Substitutions in a nanobody against a four-helix bundle copper-binding protein

The target is a four-helix bundle copper-binding protein from Algoriphagus.

Target sequence: MTSLTPLKSDLCNALEQCIKDVQLLISTIKHGSDMKEFIAVAEHCLEACMACLDACESGRFDRGIMMADSAEACALCADQCESLDLPESRKCLASCKICLEELFHLLA

Starting nanobody, numbered sequentially rather than by an antibody scheme: QVQLVESGGGLVQAEGSLRLSCLVSGDTSLAVALGWYRQAPGKQREFVARIYRSGYLLYADSVRGRFTISKDNSKKTLYLQMGSLQPEDTAVYYCRLQSPYDYWGQGTQVTVSS

Modelled complex:
Amino acid sequence: MTSLTPLKSDLCNALEQCIKDVQLLISTIKHGSDMKEFIAVAEHCLEACMACLDACESGRFDRGIMMADSAEACALCADQCESLDLPESRKCLASCKICLEELFHLLA
Amino acid sequence: QVQLVESGGGLVQAEGSLRLSCLVSGDTSLAVALGWYRQAPGKQREFVARIYRSGYLLYADSVRGRFTISKDNSKKTLYLQMGSLQPEDTAVYYCRLQSPYDYWGQGTQVTVSS
Repeated sequence: MTSLTPLKSDLCNALEQCIKDVQLLISTIKHGSDMKEFIAVAEHCLEACMACLDACESGRFDRGIMMADSAEACALCADQCESLDLPESRKCLASCKICLEELFHLLA
Repeated sequence: QVQLVESGGGLVQAEGSLRLSCLVSGDTSLAVALGWYRQAPGKQREFVARIYRSGYLLYADSVRGRFTISKDNSKKTLYLQMGSLQPEDTAVYYCRLQSPYDYWGQGTQVTVSS
């Protein structure tokens, strides 16, 4: 049994923070017009990060595909955040980039 | 190893059209995106268009509505269909594969004459 649970890896921490920041951003912009496409991307990022966090916390990483899917979601969300000029989008951008870097490091 | 080879560049008149191709070889199972970037003389390389592994498309504002990115998985080829070309589109165009290992092609020159 190879376990990352005692360390509570940097990936798990990055995913937790990314989830919080994306949730806050969604709540901030849900009242704005023309935000439907952005919210759909952000919700996709949440779903991917939550699935990846569950695997991270249980110590179970099936295949690199789940991590690549999560990295894609983080990269896409970060690109969307760059188009917004909000404090919440800047936080979300930073968190998504950290997740992407951690996922790429583990996939390498 | 992944290898990217661009083709289809050339000289074209303003308002003309051109299609770039990028042949992708090697293992791309961990790729998150494929895209096009360009660099004009004396300028920094800039993003043009990107297609994510999920199929989501992103375009730079300067090319939205004129350029179309697509891929053909059976031919392992990324395309950039460029329409309504202007002299400002003159640049070397690069194919990029974004993965844990960042890959770039050698580039193909596009020159748009007035």

All structures and outcomes here are computed predictions, not laboratory measurements.

The first variant carries Y56Q, in CDR2. The predicted outcome is a large loss of affinity. In the starting design, Tyr56 hydrogen bonds to the target's Glu37 and lies against Val41 and Leu76. The variant cannot be placed on the target with confidence. Glutamine can still form hydrogen bonds, so the missing ring and its cover of those hydrophobic residues are the likelier cause.

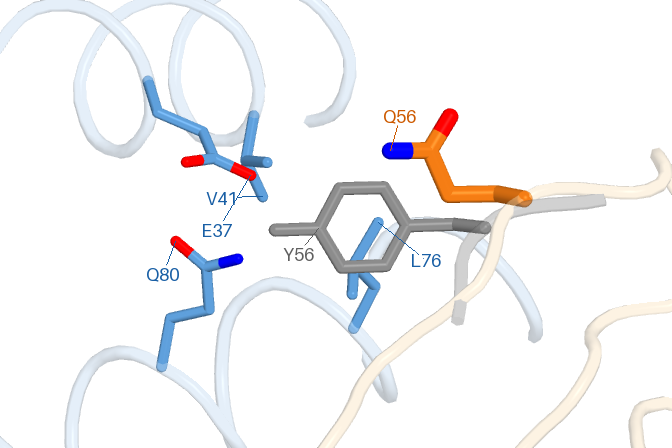
Y56Q beside Glu37, Val41, Leu76 and Gln80, with the old side chain gray, the new one orange and target residues blue. Here and below, any dashes link polar atoms that lie close in one sampled model; a bond that most other predictions lack is treated as absent in the text.

P100L, in CDR3, is predicted to lower affinity sharply. Pro100 rests on a hydrophobic patch formed by the target's Phe104, Leu107 and Ala108. Leucine is chemically suited to such a patch, yet no reliable binding mode emerges. Proline's compact shape, or its restraint on the loop backbone, may matter more than hydrophobicity alone.

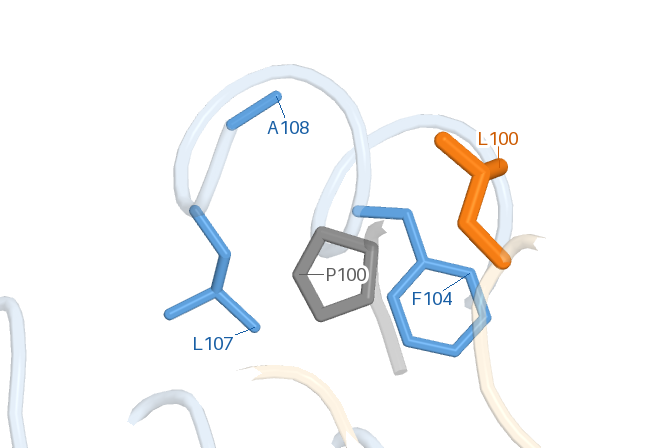
P100L with target residues Phe104, Leu107 and Ala108.

The binder bearing R53P is expected to engage the target far less tightly than the parent does. Arg53, in CDR2, forms a salt bridge with the target's Asp69 and packs against Ala68 and Glu72. Proline removes the positive charge facing this acidic surface and restricts the backbone. Either could explain why the modelled complex becomes uncertain.

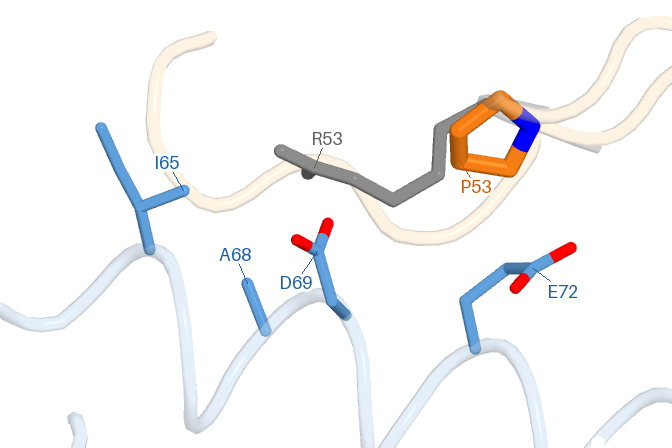
R53P overlaid on the parent's pose, near Ile65, Ala68, Asp69 and Glu72 of the target.

With R53Y, the predicted hold on the target loosens greatly, and again no dependable pose is found. Tyrosine offers ample packing surface without proline's backbone restriction, but it cannot make the salt bridge to Asp69. Together, the two variants suggest that this position needs its positive charge.

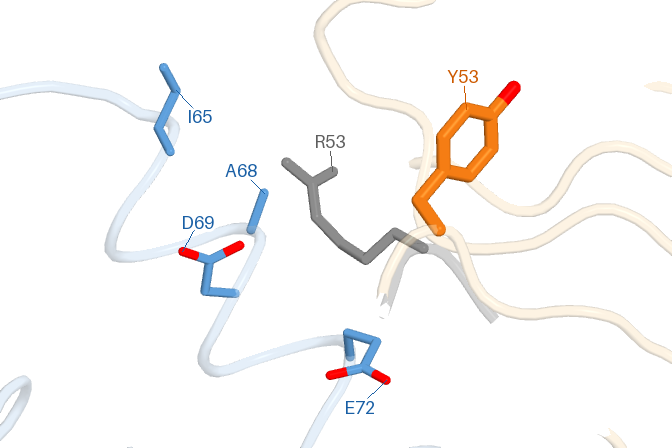
R53Y overlaid on the parent's pose, near Ile65, Ala68, Asp69 and Glu72 of the target.

If the binder takes on Y52H, its engagement will likely be severely impaired. Tyr52, in CDR2, lies across the target's Glu72, Ala75 and Leu76 and hydrogen bonds to Asp79. The histidine variant has no well-defined placement. Its smaller, more polar ring probably covers the helix less well and falls short of Asp79.

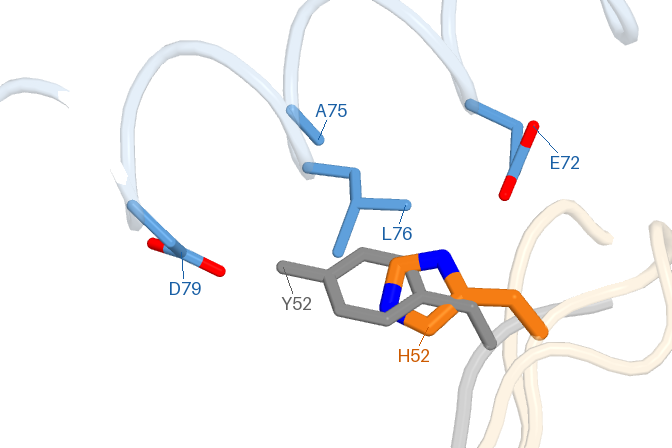
Y52H with target residues Glu72, Ala75, Leu76 and Asp79.

For Q98W, in CDR3, the prediction is a gain of affinity. Gln98 only grazes the target's Ala75 and Leu100, whereas Trp98 packs against both and reaches Phe104. The binder's Leu30 also gains contact with the target's Gly64. The broad indole ring appears to fill a hydrophobic area that glutamine leaves underused. This variant becomes the parent.

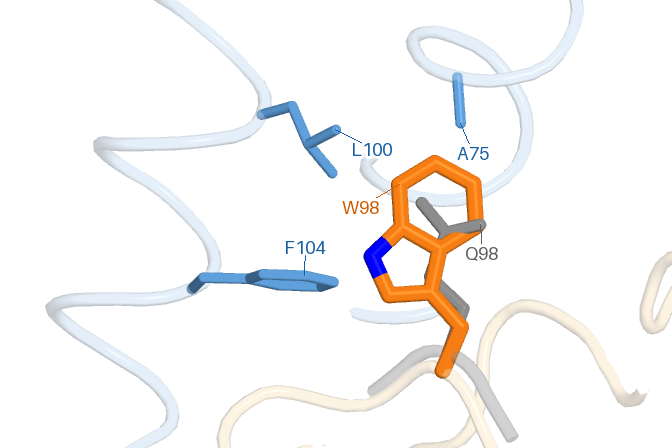
Q98W with target residues Ala75, Leu100 and Phe104.

Made on the Trp98 parent, P100R lowers predicted affinity greatly and leaves the pose unresolved. It replaces the proline on the target's Phe104, Leu107 and Ala108 with a long, charged side chain. Those side chains offer arginine no compensating charge, and, as with leucine, the compact ring and its backbone restraint are lost.

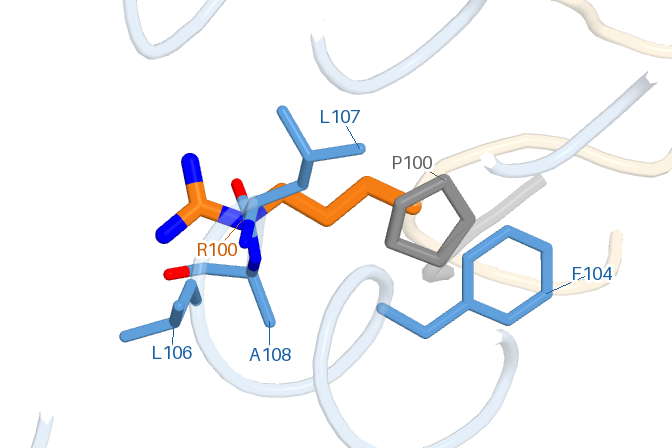
P100R overlaid on the parent's pose, near Phe104, Leu106, Leu107 and Ala108 of the target.

The binder bearing S99R is predicted to bind much less tightly than the parent. Ser99, in CDR3, merely brushes the target's Phe104, so lost contacts do little to explain why the variant has no trustworthy pose. A bulky, charged residue between the binder's Trp98 and Pro100 may disturb the way both meet the hydrophobic patch.

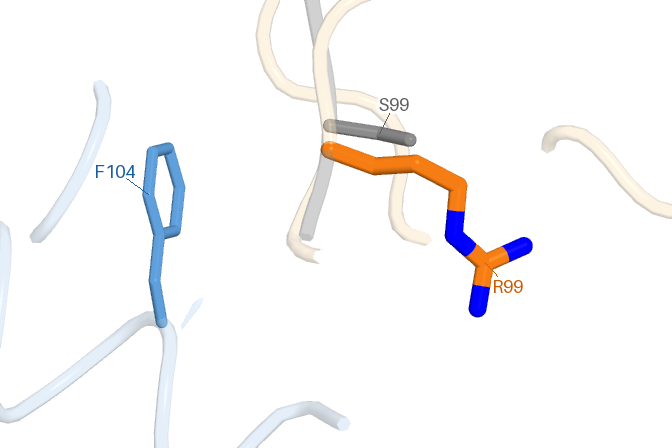
S99R with target residue Phe104.

With Y52F, the modelled hold on the target weakens drastically. Phenylalanine keeps the ring that meets the target's Glu72, Ala75 and Leu76 in the parent, and lacks only the hydroxyl. Even so, the binder can no longer be positioned reliably. This points to the hydrogen bond with Asp79 as a key part of what Tyr52 supplies.

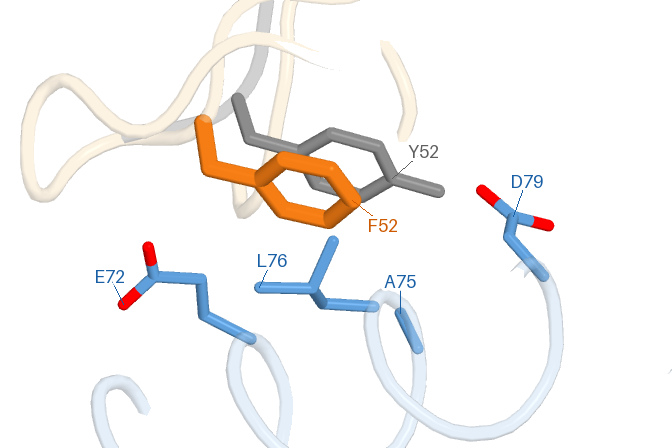
Y52F with target residues Glu72, Ala75, Leu76 and Asp79.

V32F, in CDR1, will likely impair engagement severely. Val32 sits against the target's Ala71, Glu72 and Phe104, where two helices run side by side. No convincing complex is modelled with phenylalanine, whose rigid ring is plausibly the wrong size and shape for the space that valine occupies.

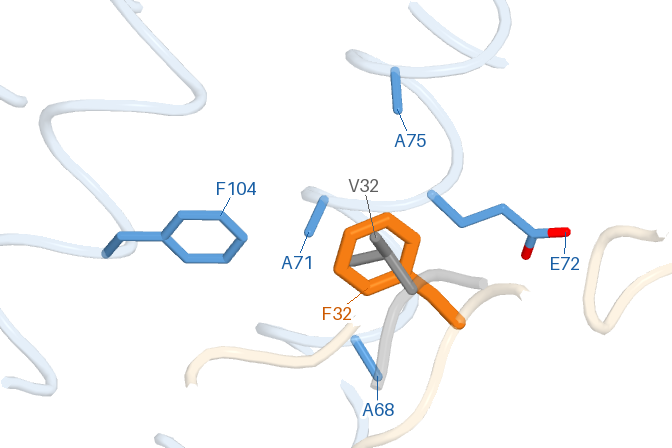
V32F with target residues Ala68, Ala71, Glu72, Ala75 and Phe104.

The predicted outcome of S29W, also in CDR1, is a large loss of affinity. Ser29 makes only glancing contact with the target's Ile65 and Ala68, and the tryptophan variant has no settled pose. The large ring may crowd the target or reshape the loop. In contrast to position 98, a light contact here does not seem to signal room to fill.

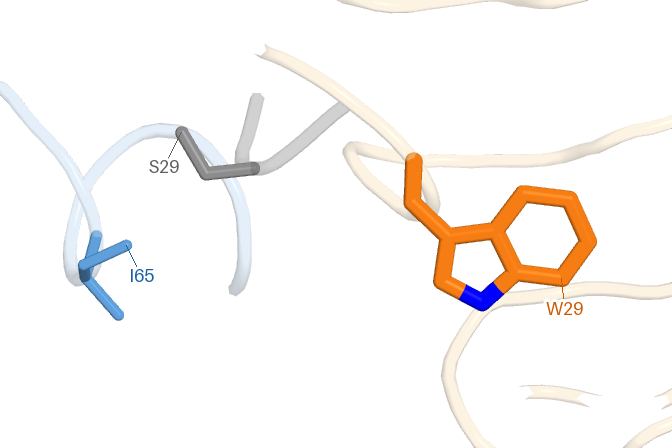
S29W overlaid on the parent's pose, near the target's Ile65.

R50G lowers the computed affinity. Arg50, in CDR2, forms a salt bridge with the target's Asp79, the same residue that accepts the hydrogen bond from Tyr52. Glycine removes that bridge, and the binder adopts a different pose in which Gly50 just skims Phe104. The charge pair probably helps to set the binder's orientation.

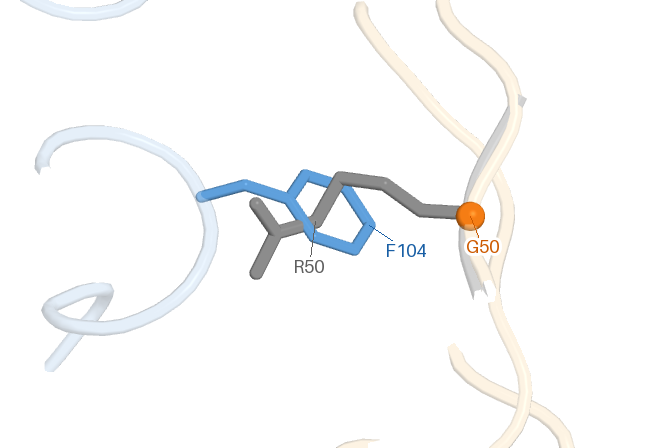
R50G with the parent overlaid on the variant's pose, near the target's Phe104.

The binder bearing Y52I is expected to engage far less tightly than the parent, and its position on the target is uncertain. Isoleucine is hydrophobic enough for the target's Ala75 and Leu76, but has neither a flat ring nor a hydroxyl for Asp79. The results with histidine, phenylalanine and isoleucine all fit a need for tyrosine's combination of reach and hydrogen bonding.

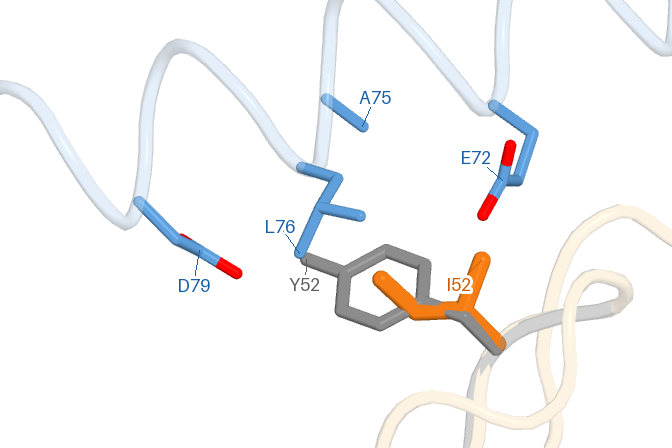
Y52I overlaid on the parent's pose, near Glu72, Ala75, Leu76 and Asp79 of the target.

With S54I, in CDR2, the predicted hold on the target tightens. Ser54 hydrogen bonds to the target's Glu72. Ile54 bonds to it through the backbone and adds side-chain packing against it. Nearby, the binder's Arg53 gives up contact with Ala68 but gains a salt bridge and a backbone hydrogen bond to Glu72, while Tyr52 gains a hydrogen bond to the backbone of Ala75. The benefit seems to come from the whole loop settling around Glu72. The substitution joins Q98W in the parent.

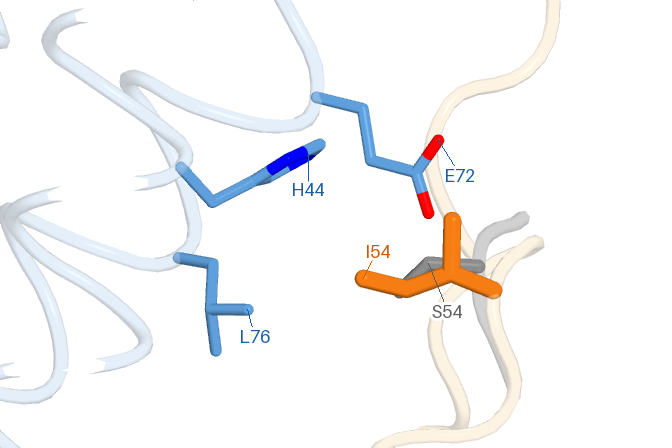
S54I with target residues His44, Glu72 and Leu76.

If the binder takes on V32I, its engagement will likely be enhanced. Ile32 meets the same target residues as valine, namely Ala71, Glu72 and Phe104, so no new partner explains the gain. Isoleucine keeps valine's branching next to the backbone and is one carbon larger, which may fill the space more snugly. This substitution is carried forward too.

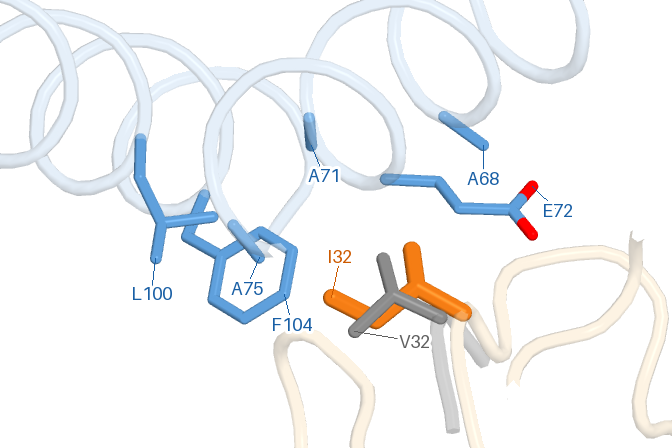
V32I with target residues Ala68, Ala71, Glu72, Ala75, Leu100 and Phe104.

For P100F, the prediction is a loss of affinity. Phe100 retains proline's contacts with the target's Phe104, Leu107 and Ala108, but the binder's neighboring Tyr101 loses its packing on Ala108. The aromatic ring evidently can sit on this patch, though perhaps at the cost of the loop shape that proline maintains. The parent keeps Pro100.

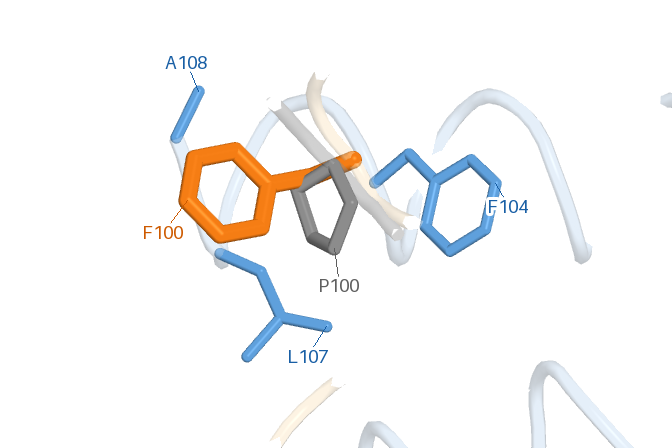
P100F with target residues Phe104, Leu107 and Ala108.

I32M is predicted to reduce affinity steeply. In place of isoleucine's packing on the target's Ala71, Glu72 and Phe104, there is no credible docked arrangement. Methionine is similar in volume but longer, more flexible and unbranched. Taken with V32F and V32I, this suggests that the site prefers a compact, beta-branched side chain.

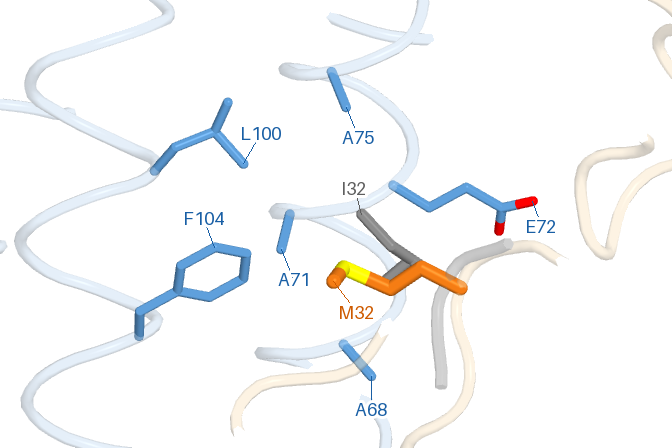
I32M with target residues Ala68, Ala71, Glu72, Ala75, Leu100 and Phe104.

The binder bearing Y56D is expected to engage much less tightly than the parent. In this parent, Tyr56 still packs on the target's Leu76, but its hydrogen bond goes to Gln80. Aspartate leaves the pose undetermined. Like glutamine, it gives up the ring that covers Leu76, and it also brings negative charge to an acidic face, which probably adds to the penalty.

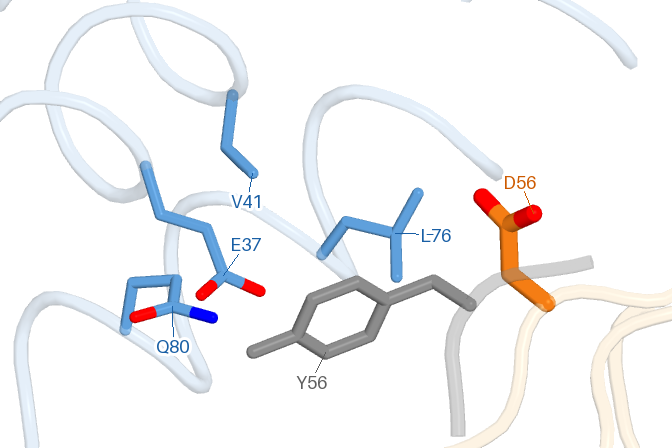
Y56D with target residues Glu37, Val41, Leu76 and Gln80.

The best design overall combines Q98W, S54I and V32I. Its predicted binding is far better than that of the starting nanobody, although confidence in the modelled interface is only moderate.

Final sequence: QVQLVESGGGLVQAEGSLRLSCLVSGDTSLAIALGWYRQAPGKQREFVARIYRIGYLLYADSVRGRFTISKDNSKKTLYLQMGSLQPEDTAVYYCRLWSPYDYWGQGTQVTVSS

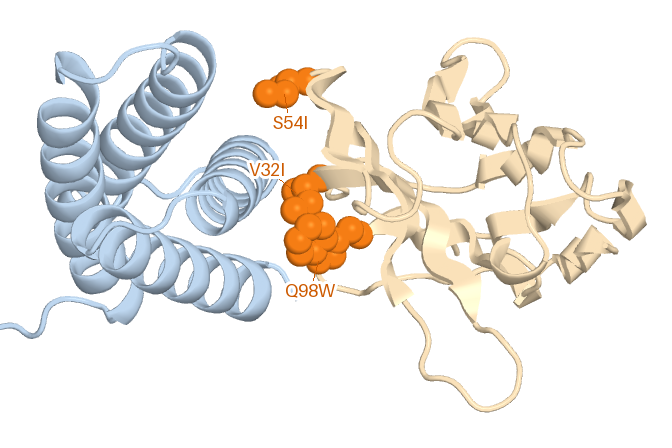
The final complex, with the target pale blue, the binder pale orange and the side chains that differ from the start as orange spheres.

The predictions favor a binder that serves two adjoining surfaces of this target. Along the acidic helix, they favor Arg50 paired with the target's Asp79, Arg53 paired with Asp69 and Glu72, and Tyr52 lying over Ala75 and Leu76 with its hydroxyl toward Asp79. Isoleucine at binder position 54 adds packing on Glu72, and Tyr56 supplies a ring to cover Leu76. On the hydrophobic surface around the target's Phe104, they favor a large aromatic such as tryptophan at binder position 98, a beta-branched residue at 32, preferably isoleucine, and proline at 100.

They weigh against removing either arginine or the Tyr52 hydroxyl, placing smaller polar residues at 56, using phenylalanine or methionine at 32, and replacing Pro100. Added bulk is best treated with caution at Ser29 and Ser99, although only one replacement has been tried at each.